Researcher: The target is a cytidine deaminase-like protein from the fungal family Pyronemataceae, possibly just one domain of it. The binder is a 64-residue minibinder.

Target sequence: MSDWPLSTHLAHLRHALTLAQSCPPTTTAFSVGAVLVSPRGSVLSTGYSRELPGNTHAEQNALTKLLPATPPAGSVLYTTMEPCSERLSGNTPCLDRILFPENRGITVVVVGVKEPSTFIAENVAERNLKDAGVEYLYVGGLEGEILEAATKGHGKKKKEEDTA

Starting binder sequence: SEREEFRRTLRRHLRILRKKGIPVRKYSRRRIEDLVADVRVELGEPGYMSAEEFEELLRELREQ

The two are predicted to dock like this:
């Protein structure tokens, strides 16, 4: 289990939230932020949705930007939304990337919003992280702000576009 | 046309998912958005789907 206080987790999640808020709004994608923190508490990398070319995810971008370095043992990955366990295209999901051998220095994944269990195609991130010896930690308190940032481009600004 | 190729490719992915036996209407909006974005990348990012078109797609998927 992570020994860091709740306030430290909330601070890093708020940092990830500011990254999600920096994403250009889009009507066809969620905006997510991620922060990778060393075992000593320093920020090693950051990422946000579509920061790098392609349909890149926040966690993916944080790990890509760290290369050629890899997370040192005891690193903590913060993400505003639960890492995907499946991509419908068949592309590599962020859960698999977190579990790649070069990324196993990540011992804790901290999540600000979980995927609702009401869908039949469940996200298995918590189970698979636990089975691999990686702590999955849900930290509540920011859900409203995270969801607002994640969905800010979903149909909300149609009126402004109509005036142009 | 690129728009026609985009639609054809998207339908191919949806057919593959339906053959797995999980109703496509049961996937979250987030997962469907991710698929649409991946299809755009697969085709060299040539096309788009407007907000209106995406909402219509979701509606259609939820009604099946």
């Amino acid at each position: 289990m992570s020994d860091w206080p709740l306030s430290t987790h909330l601070a890093h999640l708020r940092h990830a939230l500011t990254l999600a808020q920096s994403c250009p709004p889009t009507t066809t994608a969620f905006s997510v932020g991620a922060v990778l923190v060393s075992p000593r508490g320093s920020v090693l990398s950051t990422g946000y949705s579509r920061e790098l070319p392609g349909n890149t995810h926040a966690e993916q971008n944080a790990l890509t930007k760290l290369l050629p370095a890899t997370p040192p043992a005891g690193s903590v990955l913060y993400t505003t939304m639960e890492p995907c366990s499946e991509r419908l295209s068949g592309n590599t999901p962020c859960l698999d990337r977190i579990l790649f051998p070069e990324n196993r220095g990540i011992t804790v994944v901290v999540v600000g919003v979980k995927e609702p269990s009401t869908f039949i195609a469940e996200n298995v991130a918590e189970r698979n992280l636990k089975d691999a010896g990686v702590e999955y930690l849900y930290v509540g308190g920011l859900e409203g702000e995270i969801l607002e940032a994640a969905t800010k481009g979903h149909g909300k600004k149609k009126k402004e576009e109509d005036t142009a | 046309s690129e728009r026609e190729e985009f639609r054809r490719t998207l339908r191919r992915h949806l057919r593959i998912l339906r053959k797995k036996g999980i109703p496509v209407r049961k996937y979250s909006r987030r997962r469907i958005e991710d698929l649409v974005a991946d299809v755009r990348v697969e085709l060299g990012e040539p096309g788009y789907m407007s907000a209106e078109e995406f909402e219509e797609l979701l509606r259609e998927l939820r009604e099946q």

What is the site like?

Modeller: It consists mainly of target loops, including Thr26 to Phe30, Gly54 to His57, Ser85 to Asn91 and Glu115 to Asn123. The binder meets them chiefly with its second helix. Every structure and binding outcome here comes from computation, not measurement.

Researcher: With the starting binder as our baseline, is complex formation favoured or disfavoured by p.Arg31Ala/p.Glu45Gln?

Modeller: Neither, by prediction. Arg31, in the second helix, forms salt bridges with target Glu86 and Glu115 and a hydrogen bond to the Ala121 backbone. Alanine keeps only the contact with target Leu88, while binder Lys20 picks up Glu86. Loop position 45 makes no lasting contact either way. The arginine's polar bonds seem dispensable here, and the baseline stands.

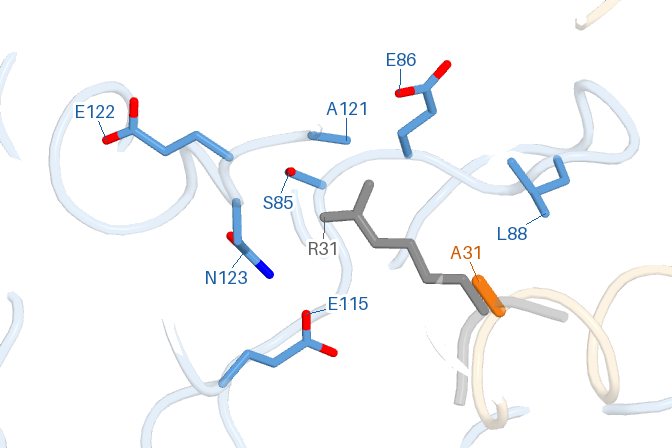
Binder p.Arg31Ala near target Glu86, Leu88 and Glu115, with the old side chain gray, the new one orange and target residues blue. Each close-up shows one of several predicted models, with close polar atoms joined by dashes; some don't hold up in repeat predictions, and the text doesn't count them.

Researcher: What happens to binding in the p.His13Lys/p.Arg31Phe/p.Asp38Tyr design?

Modeller: It likely falls sharply, and no reliable pose emerges. His13, in the first helix, only grazes target Ser89. Asp38, in the second, hydrogen-bonds to target Asn55, Ser89 and Asn91 and pairs with Arg87. A bulky, neutral tyrosine plausibly disrupts that network, though the other mutations, including phenylalanine at 31, may contribute.

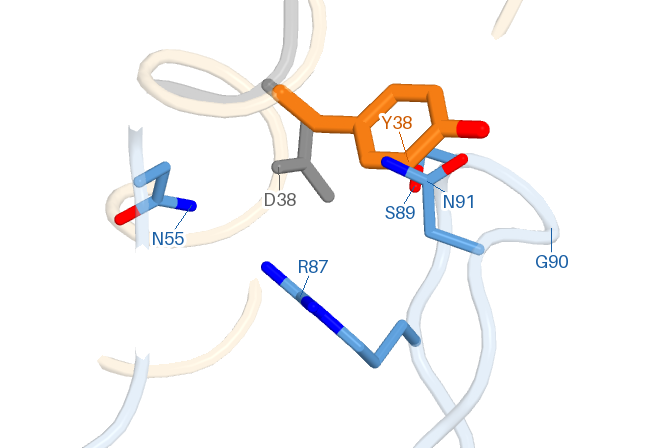
Binder p.Asp38Tyr, laid onto the baseline pose, near target Asn55, Arg87, Ser89 and Asn91.

Researcher: Does binding get worse or better with p.Tyr27Met/p.Arg31Glu/p.Ala37Leu?

Modeller: Worse, most likely. In the loop before the second helix, methionine keeps Tyr27's contact with target Leu88 but loses Ala121. Position 37 still touches target Asn55, and binder Glu33 loses its hydrogen bond to His154. Glu31 gives up the arginine's polar bonds and brings negative charge near target Glu86 and Glu115. Repulsion is plausible, but not isolated.

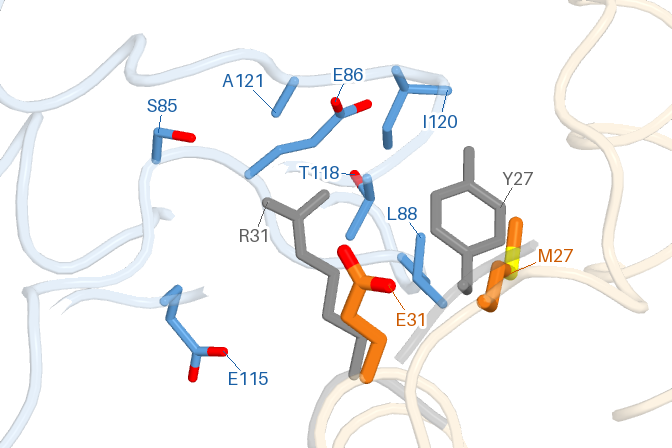
Binder p.Arg31Glu and p.Tyr27Met near target Glu86, Leu88, Glu115 and Ala121.

Researcher: Does p.Lys26Phe disrupt association with the target?

Modeller: No, predicted association is essentially unaffected. Both side chains at this loop position rest against target Ile120, and binder Lys20 gains a salt bridge to Glu86. Lysine's hydrocarbon stem may already supply what a ring offers.

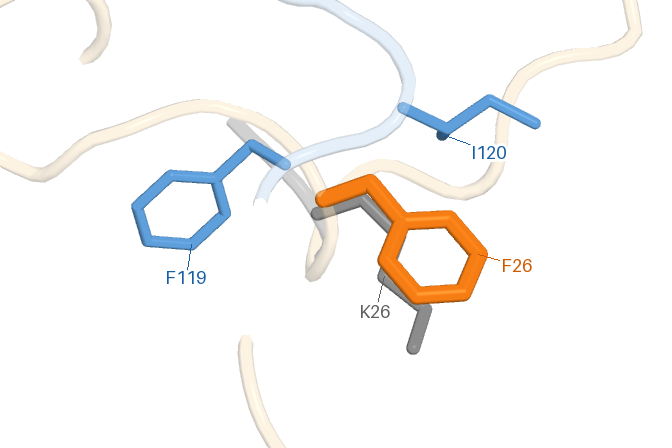
Binder p.Lys26Phe beside target Phe119 and Ile120.

Researcher: Is p.Ile22Gln/p.Val41Thr a tighter or looser binder than the baseline?

Modeller: Neither; predicted affinity is about level. Loop residue 22 goes from no stable contact to brushing target Glu86. In the second helix, threonine keeps Val41's contact with target Gly54 but loses Asn55, and binder Ala51 leaves Thr27. Threonine's valine-like shape may explain the tolerance.

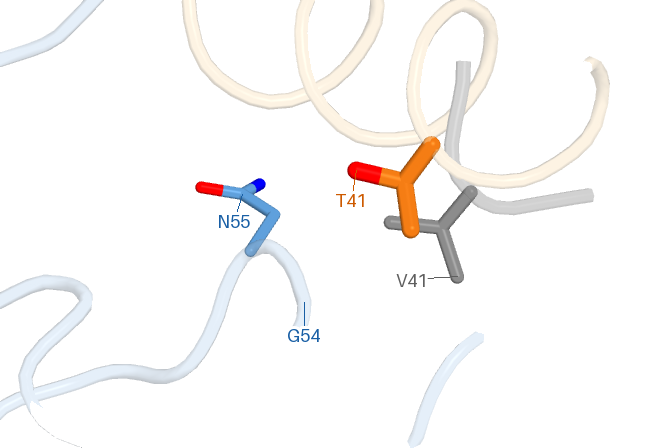
Binder p.Val41Thr beside target Gly54 and Asn55.

Researcher: Is complex formation favoured or disfavoured by p.Leu17Tyr/p.Arg30Ile/p.Arg31Tyr?

Modeller: Strongly disfavoured in the prediction, with no dependable placement. In the baseline, first-helix Leu17 and Arg31 both touch target Leu88, while Arg30 lies against Phe30 and hydrogen-bonds to the Glu82 backbone. The tyrosines might crowd Leu88, but their effect cannot be separated from the isoleucine's.

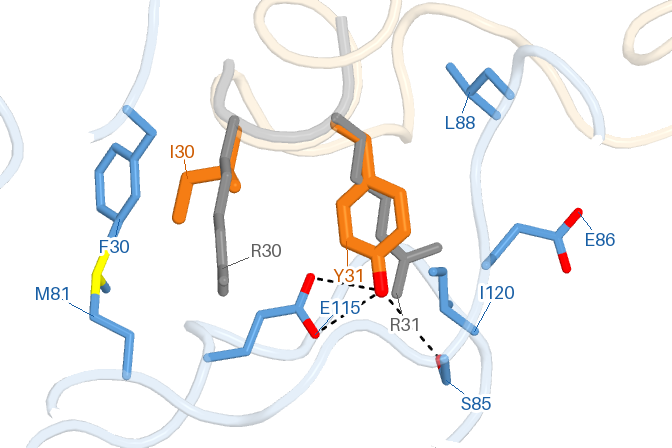
Binder p.Arg31Tyr and p.Arg30Ile near target Phe30, Met81, Glu86 and Leu88.

Researcher: What happens to binding with p.Tyr27Phe/p.Arg29Lys/p.Glu33Lys?

Modeller: It likely stays put. Phe27 preserves the contacts with target Leu88 and Ala121. In the second helix, Lys29 only skims target Phe30 and Asp162, whereas arginine leans on Phe30 and His154. Lys33 trades glutamate's hydrogen bonds to His154 and the Phe30 backbone for one to the Thr27 backbone. Binder Val36 gains target Thr28, while Ala51 and Phe54 lose their contacts. Position 33 apparently need not be acidic.

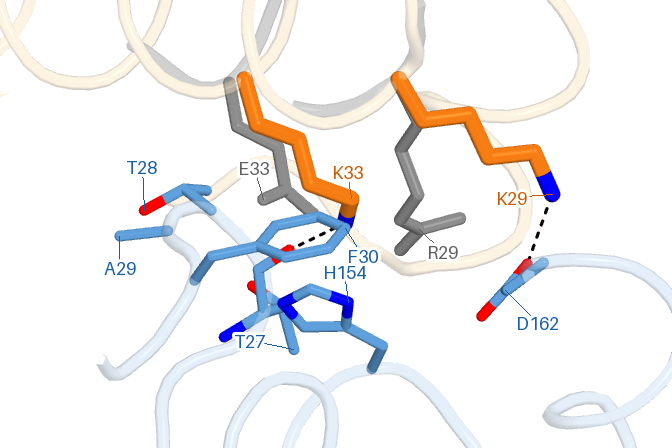
Binder p.Glu33Lys and p.Arg29Lys near target Thr27, Phe30, His154 and Asp162.

Researcher: Does binding get worse or better with p.Arg62Tyr?

Modeller: Most likely neither. Position 62, in the third helix, has no sustained target contact with either side chain, which probably explains it. Binder Lys20 again pairs with target Glu86, without evident benefit.

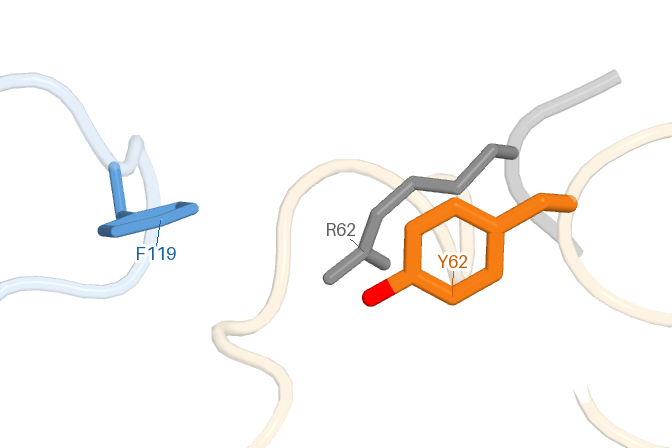
Binder p.Arg62Tyr, shown with target Phe119.

Researcher: Does p.Leu17Phe/p.Arg29Ser/p.Asp34Gln disrupt association?

Modeller: Yes, severely by prediction, leaving no trustworthy pose. Asp34, in the second helix, hydrogen-bonds to target Asn55 and His57 and forms a salt bridge with Arg87. Glutamine is longer and uncharged, so it may fit poorly. Enlarging Leu17 beside target Leu88 or shortening Arg29 beside Phe30 could also matter.

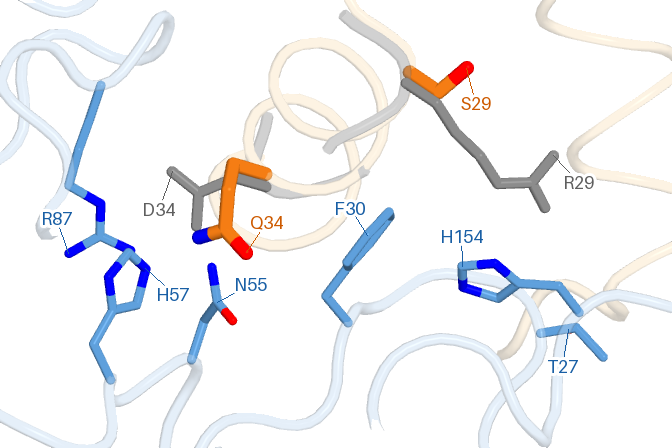
Binder p.Asp34Gln and p.Arg29Ser, laid onto the baseline pose, near target Phe30, Asn55, His57 and Arg87.

Researcher: Is p.Ile32Glu tighter or looser?

Modeller: Far looser in the model, with no credible placement. Ile32 makes only glancing contact with target Leu88, so its contacts don't explain this. It may support the second helix within the binder's own fold, where a charge would be costly.

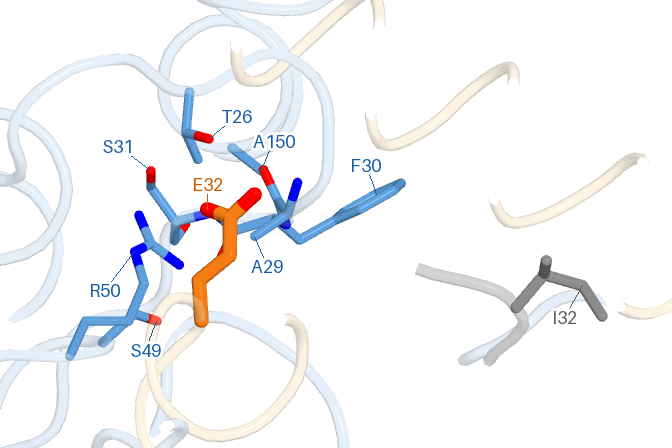
Binder p.Ile32Glu, laid onto the baseline pose, with target Ala29, Phe30 and Arg50.

Researcher: Is complex formation favoured or disfavoured by p.Arg31Asn/p.Asp34Gln?

Modeller: Disfavoured, the prediction says. Asn31 retains only target Leu88. Gln34 holds His57 but loses Asn55 and the Arg87 salt bridge. The pose moves, and binder Glu33 loses its packing against Phe30 and its bond to His154. Since the design with Ala31 tolerates similar losses at 31, Gln34 is the likelier cause, though that is an inference.

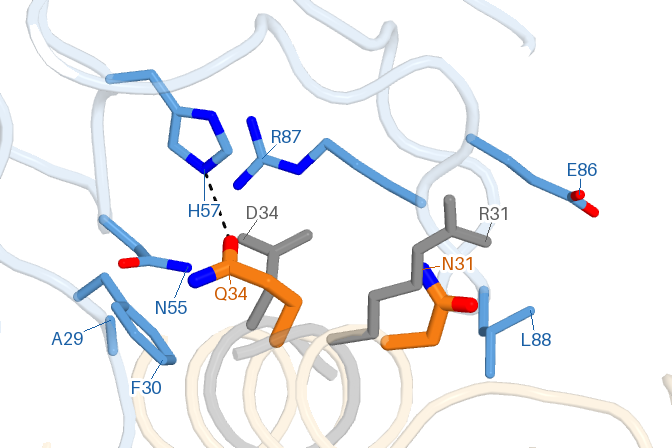
Binder p.Arg31Asn and p.Asp34Gln near target Asn55, His57, Arg87 and Leu88.

Researcher: What happens to binding with p.Arg31Lys/p.Met49Val?

Modeller: It likely holds steady. Lysine touches target Leu88 but reproduces none of the arginine's polar bonds, again suggesting they are optional. Loop residue 49 just brushes target Thr28 before and after. The starting binder remains the baseline.

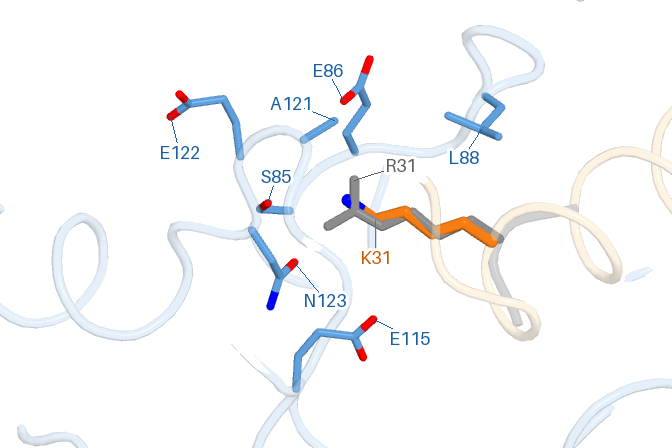
Binder p.Arg31Lys near target Glu86, Leu88, Glu115 and Ala121.

Researcher: Does binding get worse or better with p.Tyr27Ala/p.Tyr48Glu?

Modeller: Better, most likely, and this becomes the baseline. Tyr48, in the loop before the third helix, has no stable contact, whereas glutamate hydrogen-bonds to target Thr26 and Thr27, including the Thr27 backbone. A carboxylate suits such hydroxyl and amide donors. Ala27 exchanges target Leu88 and Ala121 for Ile120, which binder Ile22 also reaches. Arg31 swaps its Glu86 salt bridge for a backbone hydrogen bond. Either mutation could contribute.

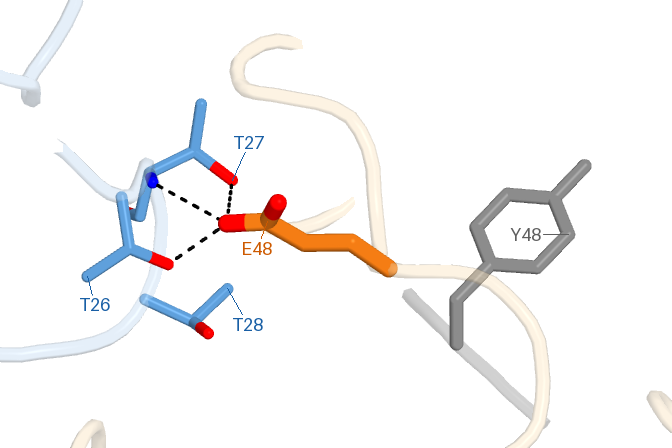
Binder p.Tyr48Glu beside target Thr26, Thr27 and Thr28.

Researcher: Does p.Ser28Arg/p.Leu35Ile disrupt association?

Modeller: Yes, the predicted disruption is large, and no convincing pose remains. Loop residue Ser28 hydrogen-bonds to target Glu115 and touches Phe119, while second-helix Leu35 sits against Leu88 and Ser89. Arginine may be too large, or isoleucine's branching near the backbone may spoil the fit. Both are discarded.

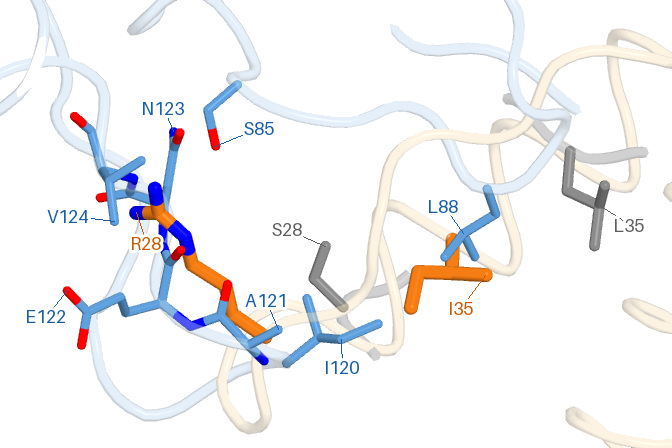
Binder p.Ser28Arg and p.Leu35Ile, laid onto the baseline pose, near target Leu88, Ile120 and Ala121.

Researcher: Is p.Ala37Leu alone tighter or looser than the baseline?

Modeller: Tighter, by prediction, so it is carried forward. Alanine touches only target Asn55, while leucine also reaches Ala29, probably filling space between those loops. The gain comes despite binder Ile22 and Ala27 leaving Ile120 and Arg31 losing its Glu86 backbone bond. The earlier, weaker design containing Leu37 may have suffered from its other mutations, although the background differs.

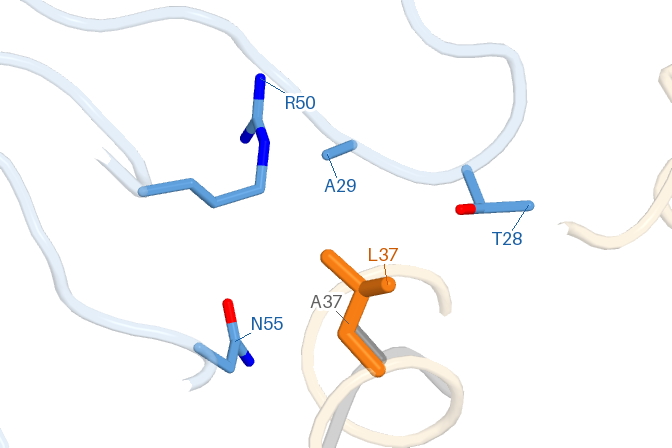
Binder p.Ala37Leu near target Thr28, Ala29, Arg50 and Asn55.

Researcher: Is complex formation favoured or disfavoured by p.Asp38Glu?

Modeller: Heavily disfavoured in the model. Glutamate keeps the charge, the salt bridge with target Arg87 and the hydrogen bonds to Asn55 and Asn91, losing only the bond to Ser89. That hardly explains so large a drop. The extra methylene may strain a network sized for aspartate, so Asp38 stays.

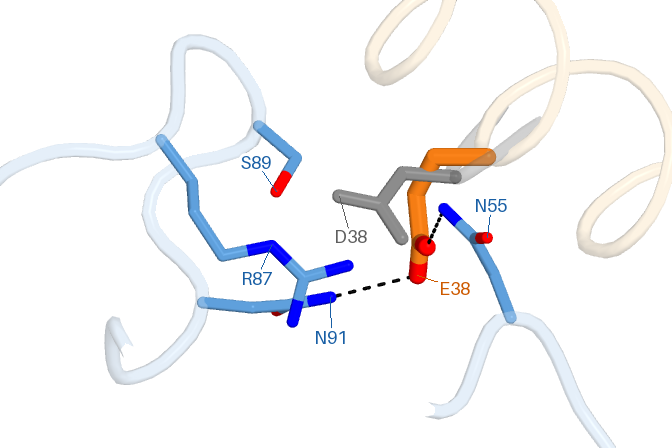
Binder p.Asp38Glu among target Asn55, Arg87, Ser89 and Asn91.

Researcher: What happens to binding with p.Arg30Leu/p.Glu33Gln/p.Glu45Met?

Modeller: It likely goes up, and all three enter the baseline. Leu30 gives up the bond to the target Glu82 backbone but lies against Met81 as well as Phe30, a good nonpolar match. Gln33 stays on target Thr28, Ala29 and Phe30 but loses His154. Met45 loses a faint contact with Gly54. Binder Glu48 also gains hydrogen bonds to Thr28. No single mutation can be credited.

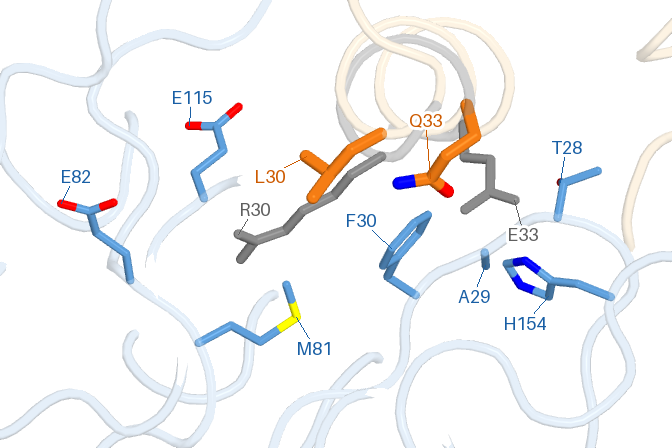
Binder p.Glu33Gln and p.Arg30Leu near target Thr28, Ala29, Phe30 and Met81.

Researcher: Does binding get worse or better with p.Glu48Leu?

Modeller: Worse, most likely. Glu48 hydrogen-bonds to the target backbone from Thr27 to Ala29 and to the Thr27 and Thr28 side chains. Leucine cannot, and touches only Thr26. New contacts from binder Lys26, Arg29 and Ala51 fail to compensate. This isolated change supports a real role for the carboxylate in the model, and Glu48 stays.

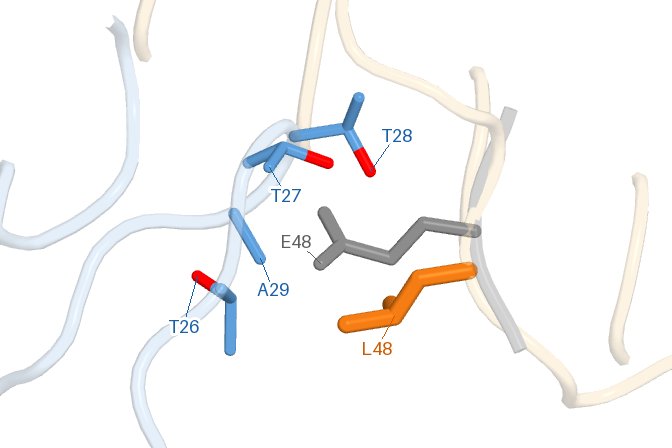
Binder p.Glu48Leu beside target Thr26 to Ala29.

Researcher: Which design is best overall?

Modeller: The one carrying p.Tyr27Ala/p.Arg30Leu/p.Glu33Gln/p.Ala37Leu/p.Glu45Met/p.Tyr48Glu. Its predicted binding is far better than the starting binder's, and its modelled interface is confident.

Final binder sequence: SEREEFRRTLRRHLRILRKKGIPVRKASRLRIQDLVLDVRVELGMPGEMSAEEFEELLRELREQ

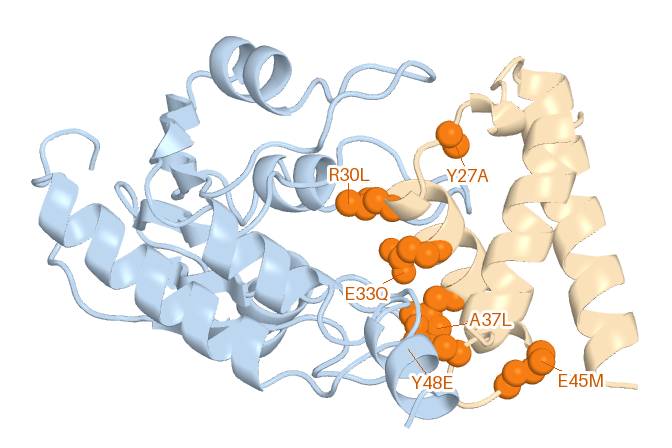
The final complex, with the target pale blue, the binder pale orange and side chains differing from the start as orange spheres.

Researcher: What does this target want from a binder?

Modeller: The predictions favour short acidic side chains facing target Asn55 and Arg87: aspartate at binder position 38 and probably at 34. They also favour glutamate at 48, bonding to the target's threonine-rich loop.

Around those anchors, they favour moderately sized nonpolar residues: leucine at 37 beside target Asn55 and, less certainly because the mutations come in groups, leucine at 30 against Phe30 and Met81, and at 17 and 35 against Leu88. Binder positions 26, 33 and 62 look tolerant, and 31 appears to accept alanine or lysine.

The predictions argue against lengthening Asp38, putting glutamate in place of Ile32 or replacing Glu48 with leucine. More tentatively, they discourage aromatic or acidic residues at 31, aromatic ones at 17, glutamine at 34, and arginine at 28 together with isoleucine at 35.